The binder covers a patch of β-strands and neighboring loops on HNH endonuclease III from Slashvirus, a surface where aromatic side chains lie among charged and polar ones. Every structure and binding effect described here is predicted by computation, and none has been measured.

Target sequence: MKKIFLRGEIGKGMFALVDDEDFDSLSKYKWYLNEGYARGHVDGKTIYMHQFLKKAQKGMIVDHEDGNRLNNQKYNLRECNRHKNSMNQKTQQRTKTSRFKGVSKRGSKFRAYIKFQQKQIHLGLHITEEDAARAYDKKAVELFGEYASLNFK

Starting minibinder, 75 residues: QSEFERRLDRELAFMREVMLDEGMPPEEAARYLRRRRRAVRENRGDNAELEAIREELSALGFDYSDYIEELAALQ

Computed backbone of the complex, before any changes:
């Protein structure tokens, strides 16, 4: 594992994690922070570092398995379906009041919710954080199937 | 704000970071980015202003032809 430091004011002091064997080839180019990703301007063209390292088939994208967009080690890069992946990631951002997806604290109870097709679906109030997280997981499987990003296995 | 405009603004933000890192003065970069934003939004299917911007930047030693093509594809 090696570090590639990002250029530009937004990415100053930040770095991408890369495999040792990728370091020399990546170091030939300038990399910047863009939307939380490492993005390069290579010979007048732009490319994300993860796309440079792993080319996806048509209709697919490369995504970061641990959720760290700057971890571009190949073990962390996966090919997945653009439509399902985009909906799963964009609608299921974690709340700041709970460690679980789709859960927020509401007084002494926990609200479960899920965002689907730009609508927020209320999944009830629950006594425990874990019960709210299970309600989220059940609905996430119903809506997203195999691409659901769950709180529990 | 539409998904098209969000994508456009993200591309312009990246372009700005590259322009500044390569030595373009901030006010000059801002001027080109405002022109490019307008051209993409207002002249869909007409690339004349986008090509003028590309030629002016190329004359200054900045190669951003890829951005012009990517932004046109957002239309």
């Amino acid at each position: 594992m090696k570090k590639i430091f990002l250029r530009g004011e937004i990415g100053k002091g930040m770095f991408a994690l890369v495999d040792d064997e990728d370091f020399d080839s990546l170091s030939k180019y300038k990399w910047y922070l863009n939307e939380g990703y490492a993005r390069g301007h290579v010979d007048g063209k732009t490319i994300y570092m993860h796309q440079f390292l792993k080319k996806a088939q048509k209709g697919m994208i490369v995504d970061h398995e641990d959720g760290n967009r700057l971890n571009n080690q190949k073990y962390n890069l996966r090919e997945c379906n653009r439509h399902k992946n985009s909906m799963n990631q964009k609608t299921q951002q974690r709340t700041k009041t709970s460690r679980f997806k789709g859960v927020s604290k509401r007084g002494s109870k926990f609200r479960a919710y899920i965002k689907f097709q730009q609508k927020q679906i209320h999944l009830g109030l629950h006594i425990t954080e874990e019960d709210a997280a299970r309600a989220y997981d059940k609905k996430a499987v119903e809506l997203f199937g195999e691409y659901a990003s769950l709180n529990f296995k | 704000q539409s998904e098209f405009e969000r994508r456009l603004d993200r591309e312009l933000a990246f372009m700005r970071e590259v322009m500044l890192d390569e030595g373009m003065p901030p006010e000059e970069a801002a001027r080109y980015l405002r022109r490019r934003r307008r051209a993409v939004r207002e002249n869909r299917g007409d690339n004349a202003e986008l090509e003028a911007i590309r030629e002016e930047l190329s004359a200054l030693g900045f190669d951003y032809s890829d951005y012009i093509e990517e932004l046109a594809a957002l239309q």

The target's strands present Y32, N34, R39, H41, K45 and T46, while its loops supply R7, E9, I10 and E35. The binder meets them mainly with helices 1 and 4. Each round applies several mutations to the current lead, which at first is the starting design, and is judged against it.

## Round 1: Four charged residues

Together, R10M, D21N, E22A and D66S are computed to be strongly unfavorable. In the current lead, binder D21 forms a salt bridge with target R7 and a hydrogen bond with target Y32. Binder R10 rests against target E35, D66 lies along target G44 and K45, and E22 only grazes the surface.

The mutant cannot be placed reliably on the target. Neutral asparagine cannot keep the salt bridge, which is one plausible cause among several.

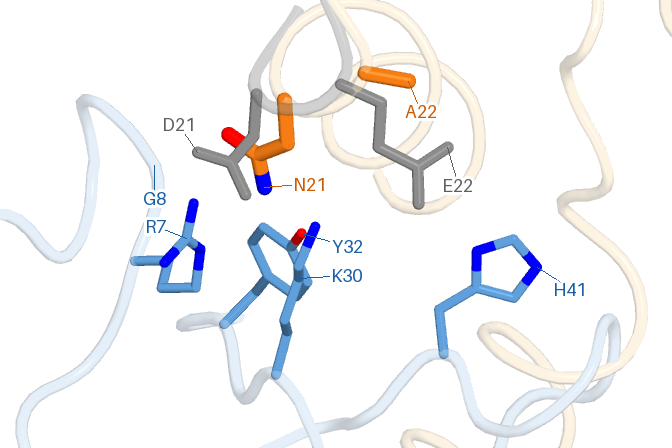
D21N and E22A are laid onto the earlier pose near target R7, K30, Y32 and H41, with old side chains in gray, new ones in orange and target residues in blue. Here and below, any dashes link polar atoms that lie close in one sampled model; a bond that most other predictions lack is treated as absent in the text.

## Round 2: Positions 14, 65 and 70

The set F14S, S65L and E70Q is computed to be highly unfavorable. Binder F14, on helix 1, nestles among target Y32, N34, R39, G40 and T46. On helix 4, E70 pairs with target R39, and S65 brushes target G44.

No dependable binding geometry emerges afterward. Serine is far smaller and more polar than phenylalanine, so it probably leaves the ring's space unfilled.

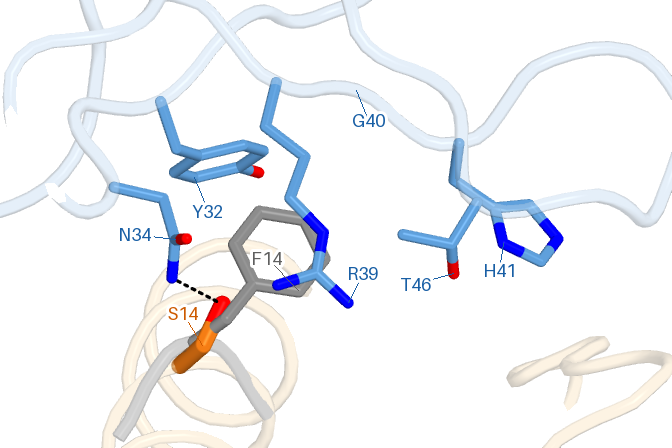
F14S is shown among target Y32, N34, R39, G40, H41 and T46.

## Round 3: A glutamate and two tyrosines

Combining E11M, Y64F and Y67F is computed to be unfavorable. Beforehand, binder E11 makes a salt bridge with target R39, while binder Y64 and Y67 lean on target H41 and T46, respectively. The new contacts are uncertain. Both aromatic positions keep their rings, so the lost charge pair is the readier explanation, although the missing hydroxyls may also matter.

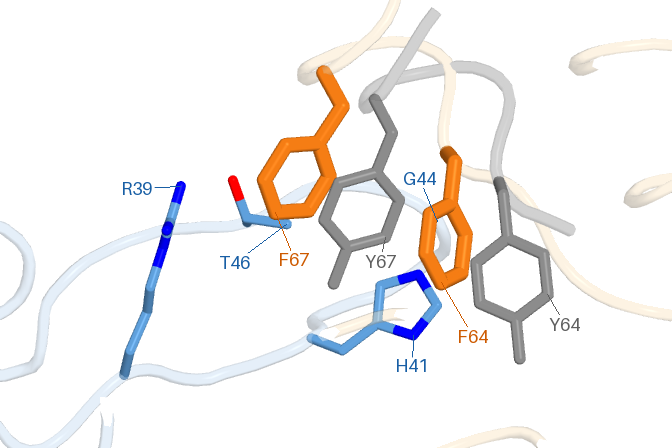
Y64F and Y67F are overlaid on the earlier pose beside target R39, H41, G44 and T46.

## Round 4: Two leucines in helix 1

E3L with F14L is computed to be unfavorable. Binder E3 has no lasting contact with the target, whereas F14 sits in the middle of the strand patch. The mutant's position on the target is unresolved. Leucine is hydrophobic but lacks a broad, flat face, which suggests that shape matters at position 14, though an effect of E3L cannot be excluded.

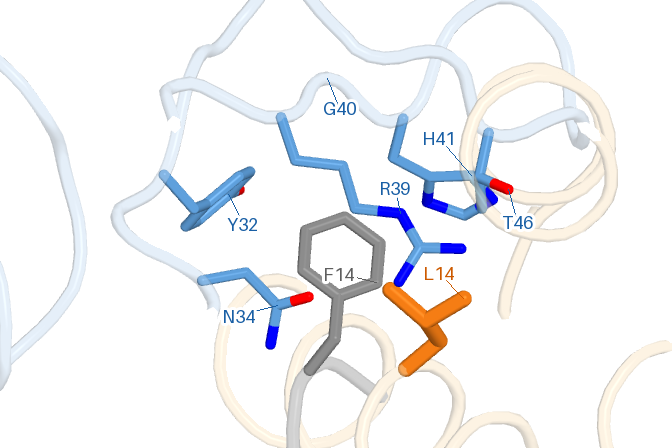
F14L is superimposed on the earlier pose, surrounded by target Y32, N34, R39 and T46.

## Round 5: Positions 11, 18 and 70

The variant carrying E11R, V18I and E70Y is computed to be unfavorable. In the current lead, binder E11 and E70 both form salt bridges with target R39, and V18 fits against target Y32 and H41.

The model gives no trustworthy arrangement for this variant. Target R39 loses both acidic partners and would face another arginine, so repulsion is a reasonable guess. The larger isoleucine might also crowd its neighbors.

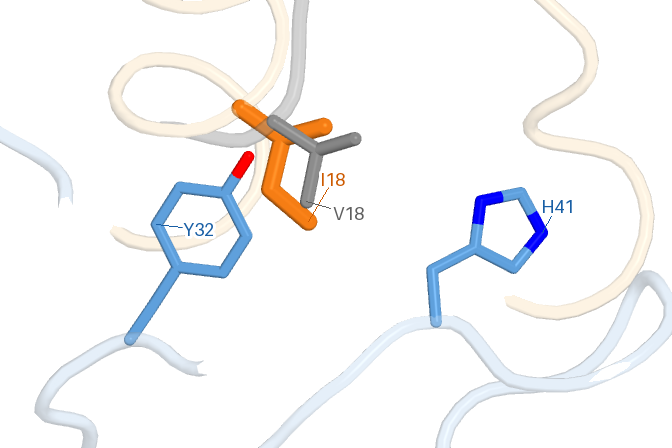
V18I appears next to target Y32 and H41.

## Round 6: Three glutamates

E28K, E55R and E70I are computed to be favorable as a group, and this design becomes the current lead. Binder position 70 trades its salt bridge with target R39 for packing against target T46. Positions 28 and 55, on helices 2 and 3, stay out of steady contact.

Threonine has a methyl group that isoleucine could cover, and binder E11 remains to pair with target R39. The other two mutations make the binder more positive, however, so the gain cannot be assigned to I70 alone.

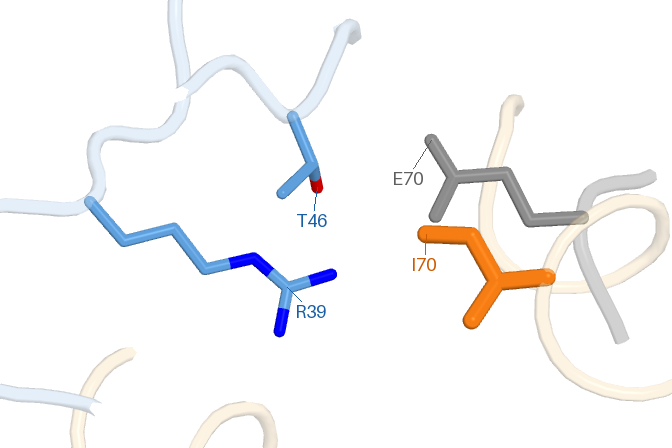
E70I is drawn with target R39 and T46.

## Round 7: Neighbors in helix 3

The pair N47T and A48S is computed to be favorable and is carried forward. Neither binder position engages the target before or after. Elsewhere, binder R10 loses a salt bridge with target E35 and comes near the similarly charged target R39. These shifts do not explain the improvement, which might instead arise within the binder's own fold.

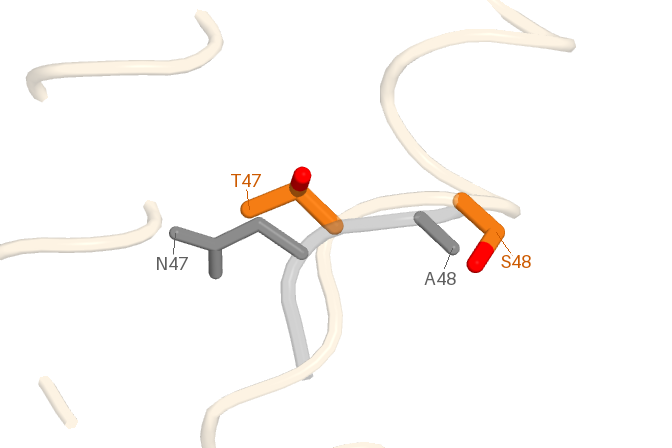
N47T and A48S are shown with no target residue close enough to draw.

## Round 8: The loop after helix 1

Introducing M24V and P25S is computed to be very unfavorable. Both binder residues remain outside the interface, yet binder I70 loses its contact with target T46. Meanwhile Y64 settles against target H41, and R10 is no longer close to target R39.

Proline restricts the backbone, so replacing it and its neighbor may alter how the helices sit together. Residues can evidently shape a modelled interface without touching the target.

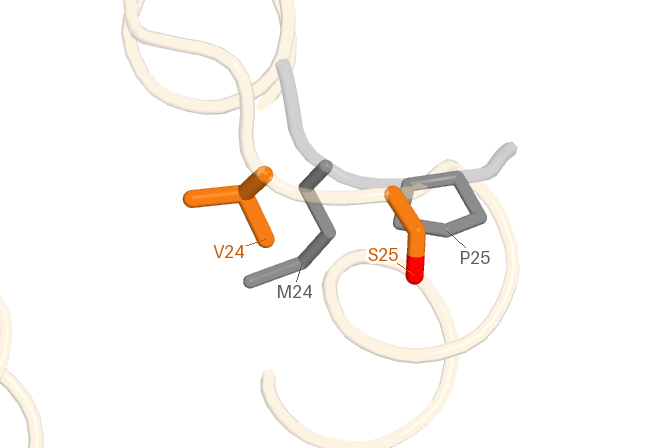
M24V and P25S appear without any target residue in drawing range.

## Round 9: Positions 14 and 17

F14T plus E17H is computed to be strongly unfavorable. In the current lead, binder F14 lies across the target strands, and E17 hydrogen-bonds to the backbone of target E9 and I10. The mutant finds no convincing placement. Threonine probably covers too little of the strand surface, and histidine is unlikely to reproduce the way a carboxylate accepts backbone hydrogen bonds.

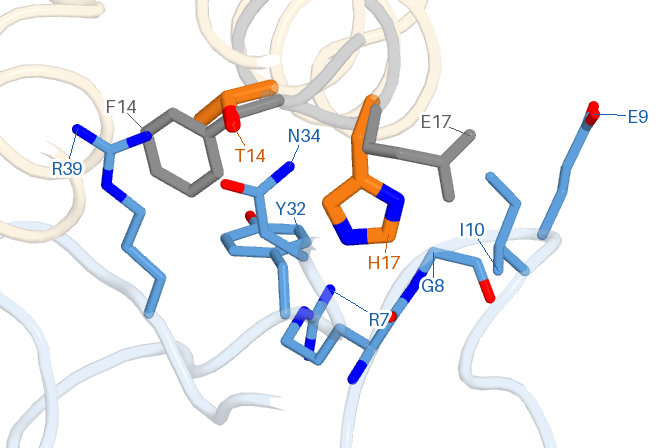
F14T and E17H are laid onto the earlier pose near target E9, I10, Y32, N34 and R39.

## Round 10: Along one face of helix 1

Taken together, R10Y, F14S and E17H are computed to be unfavorable by a wide margin. Binder R10 ordinarily lies against target E35, with a backbone hydrogen bond to target N34, while F14 and E17 engage the strands and the adjacent loop. Where the mutant would sit is unclear. Residues three or four apart share a helical face, so these mutations rewrite a continuous strip of the interface.

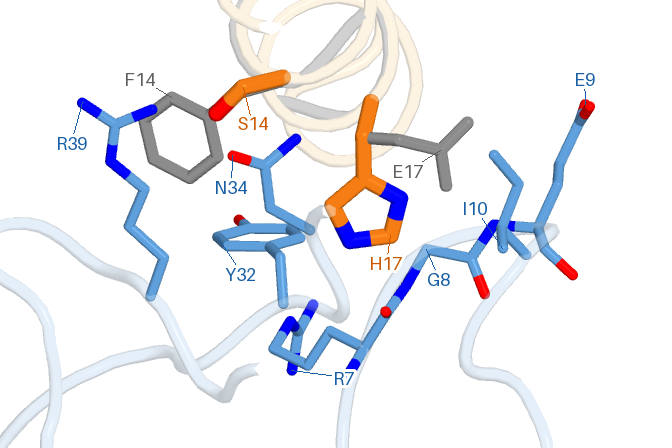
F14S and E17H are overlaid on the earlier pose with target E9, I10, Y32, N34 and R39.

## Round 11: Positions 11, 20, 21 and 65

The combination of E11F, L20F, D21E and S65A is computed to be highly unfavorable. Binder E11 and D21 supply the salt bridges to target R39 and R7, while L20 and S65 make no persistent contact. The mutant's contacts cannot be read with any certainty.

Phenylalanine removes the charge at position 11. Glutamate keeps it at position 21, but its extra methylene may misalign the carboxylate with target R7 and Y32.

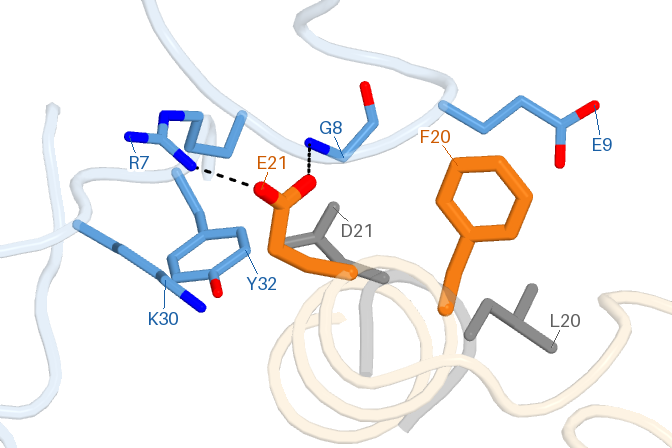
D21E and L20F are shown near target R7, G8, E9, K30 and Y32.

## Round 12: Across helices 2, 3 and 4

R31S, T47N, L57V and L74A are jointly computed to be very unfavorable. None of these binder positions holds a steady contact in either design, so the contacts offer no explanation. Shortening two leucines could loosen the helical bundle, and T47N undoes part of round 7, but these effects cannot be separated.

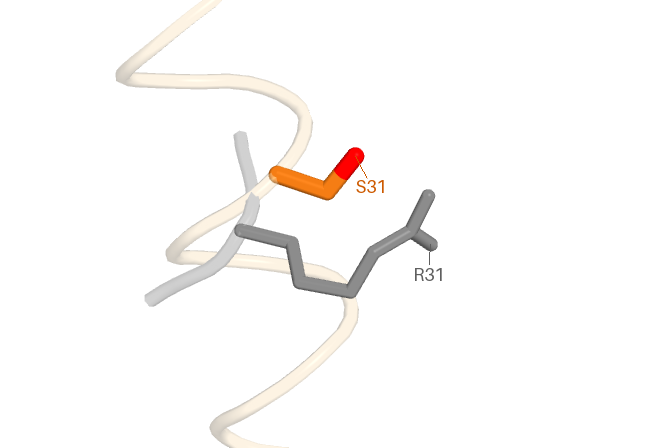
R31S is shown with no target residue near enough to include.

## Round 13: Four mutations in helix 1

A design with A13E, F14M, E17P and E22N is computed to be strongly unfavorable. Binder A13 and E22 only skim target N34 and K30, respectively, whereas F14 and E17 are closely engaged. No reliable complex is predicted after the change. Methionine lacks the aromatic ring, and proline both removes the carboxylate that holds the target loop and is likely to distort the helix.

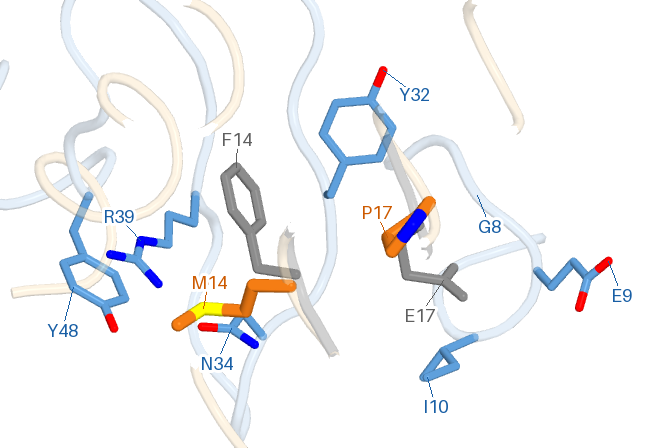
F14M and E17P are superimposed on the earlier pose beside target E9, I10, Y32, N34 and R39.

## Round 14: Positions 14 and 18

Pairing F14Y with V18D is computed to be heavily unfavorable. In the current lead, both binder residues press against target Y32 and H41, but the mutant has no well-defined bound position. Aspartate would bring a charge into a nonpolar contact, where shedding water is costly. The tyrosine hydroxyl may also fit poorly, though this pair cannot show whether it would be tolerated alone.

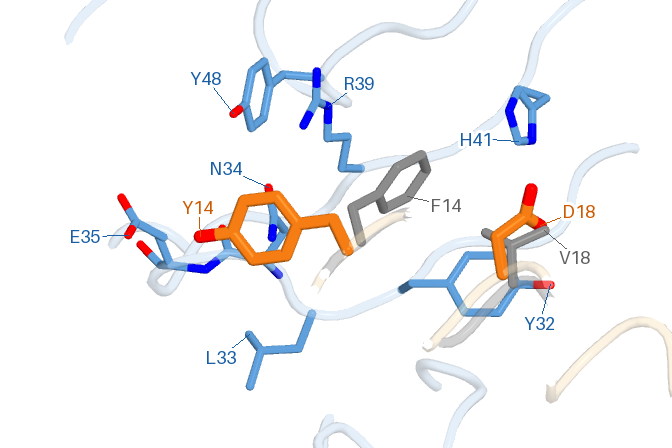
F14Y and V18D are laid onto the earlier pose among target Y32, N34, R39, H41 and Y48.

## Round 15: Positions 10 and 65

R10K with S65D is computed to be unfavorable to a large degree. Binder R10 contacts target N34 and E35, while S65 has no stable partner on the target, and the mutant's placement is in doubt. Lysine preserves the positive charge but may not replace arginine's flat guanidinium group in packing. The new acid on helix 4 could equally be responsible.

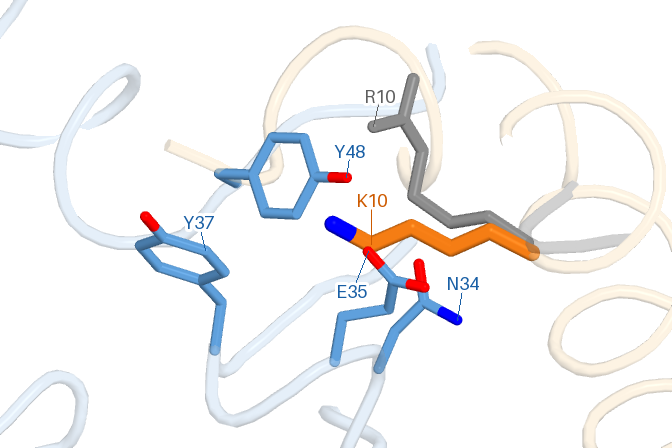
R10K is overlaid on the earlier pose near target N34, E35, Y37 and Y48.

## Round 16: Positions 36, 44, 52 and 66

The set R36M, R44P, A52E and D66V is computed to be favorable, and all four mutations pass into the current lead. Binder D66 touches target K45 and hydrogen-bonds to target T46. Its replacement, V66, gives up that hydrogen bonding and fits against target H41, K45 and T46. Binder Y67 also gains contact with target T46, as does binder L20 with target E9.

V66, Y67 and I70 now form a largely nonpolar cluster around the target threonine, which plausibly accounts for the gain. The other three mutations make no steady target contact but may contribute through the fold.

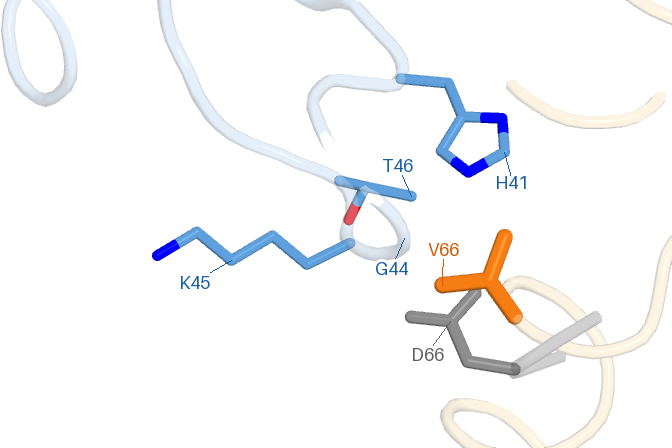
D66V is shown with the old binder laid onto the new pose, beside target H41, G44, K45 and T46.

## Round 17: Positions 20, 21 and 75

L20I, D21Y and Q75Y are computed to be strongly unfavorable in combination. In the current lead, binder L20 rests on target E9, D21 bonds to target R7 and Y32, and the terminal Q75 lies outside the interface. The mutant yields no credible bound arrangement. Bulky, neutral tyrosine cannot make aspartate's salt bridge, so D21Y is the likeliest cause.

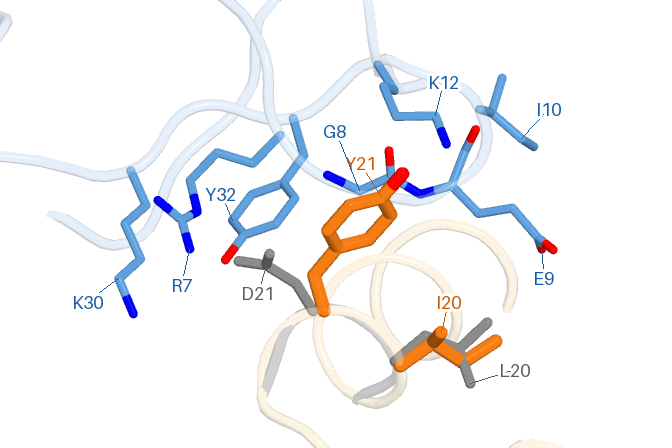
D21Y and L20I are superimposed on the earlier pose near target R7, E9, I10, K30 and Y32.

## What this target wants

The best design overall comes from round 16 and carries E28K, R36M, R44P, N47T, A48S, A52E, E55R, D66V and E70I. It is computed to be far more favorable than the start, and its interface is predicted with confidence.

Final sequence: QSEFERRLDRELAFMREVMLDEGMPPEKAARYLRRMRRAVRENPGDTSELEEIRRELSALGFDYSVYIEILAALQ

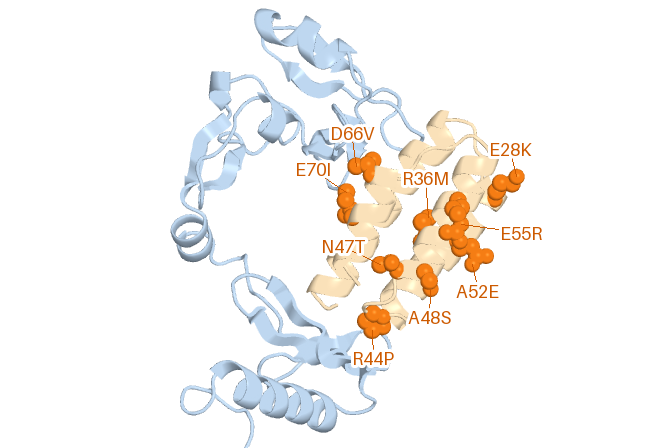
The final complex has the target in pale blue and the binder in pale orange, with side chains that differ from the start as orange spheres.

Because every round changes several residues, preferences at single positions are inferences. On binder helix 1, the predictions favor phenylalanine at 14 against the target strands and a compact nonpolar valine at 18 beside target Y32. Around them they favor acids: E11 for target R39, E17 for the backbone of target E9 and I10, and the short D21 for target R7 and Y32. Binder R10 lies against target E35, while R16 forms a salt bridge with target E9 and L20 rests on the same residue.

On helix 4, the predictions favor branched hydrophobic side chains at 66 and 70, joining Y67 around target T46, even in place of hydrogen bonds and a salt bridge. They argue against shrinking position 14, putting a charge at 18, removing the acids at 11, 17 and 21, or placing proline within helix 1. They also favor keeping the binder's M24 and P25 loop and treating distant positions with care, since mutations away from the target can move predicted binding in either direction.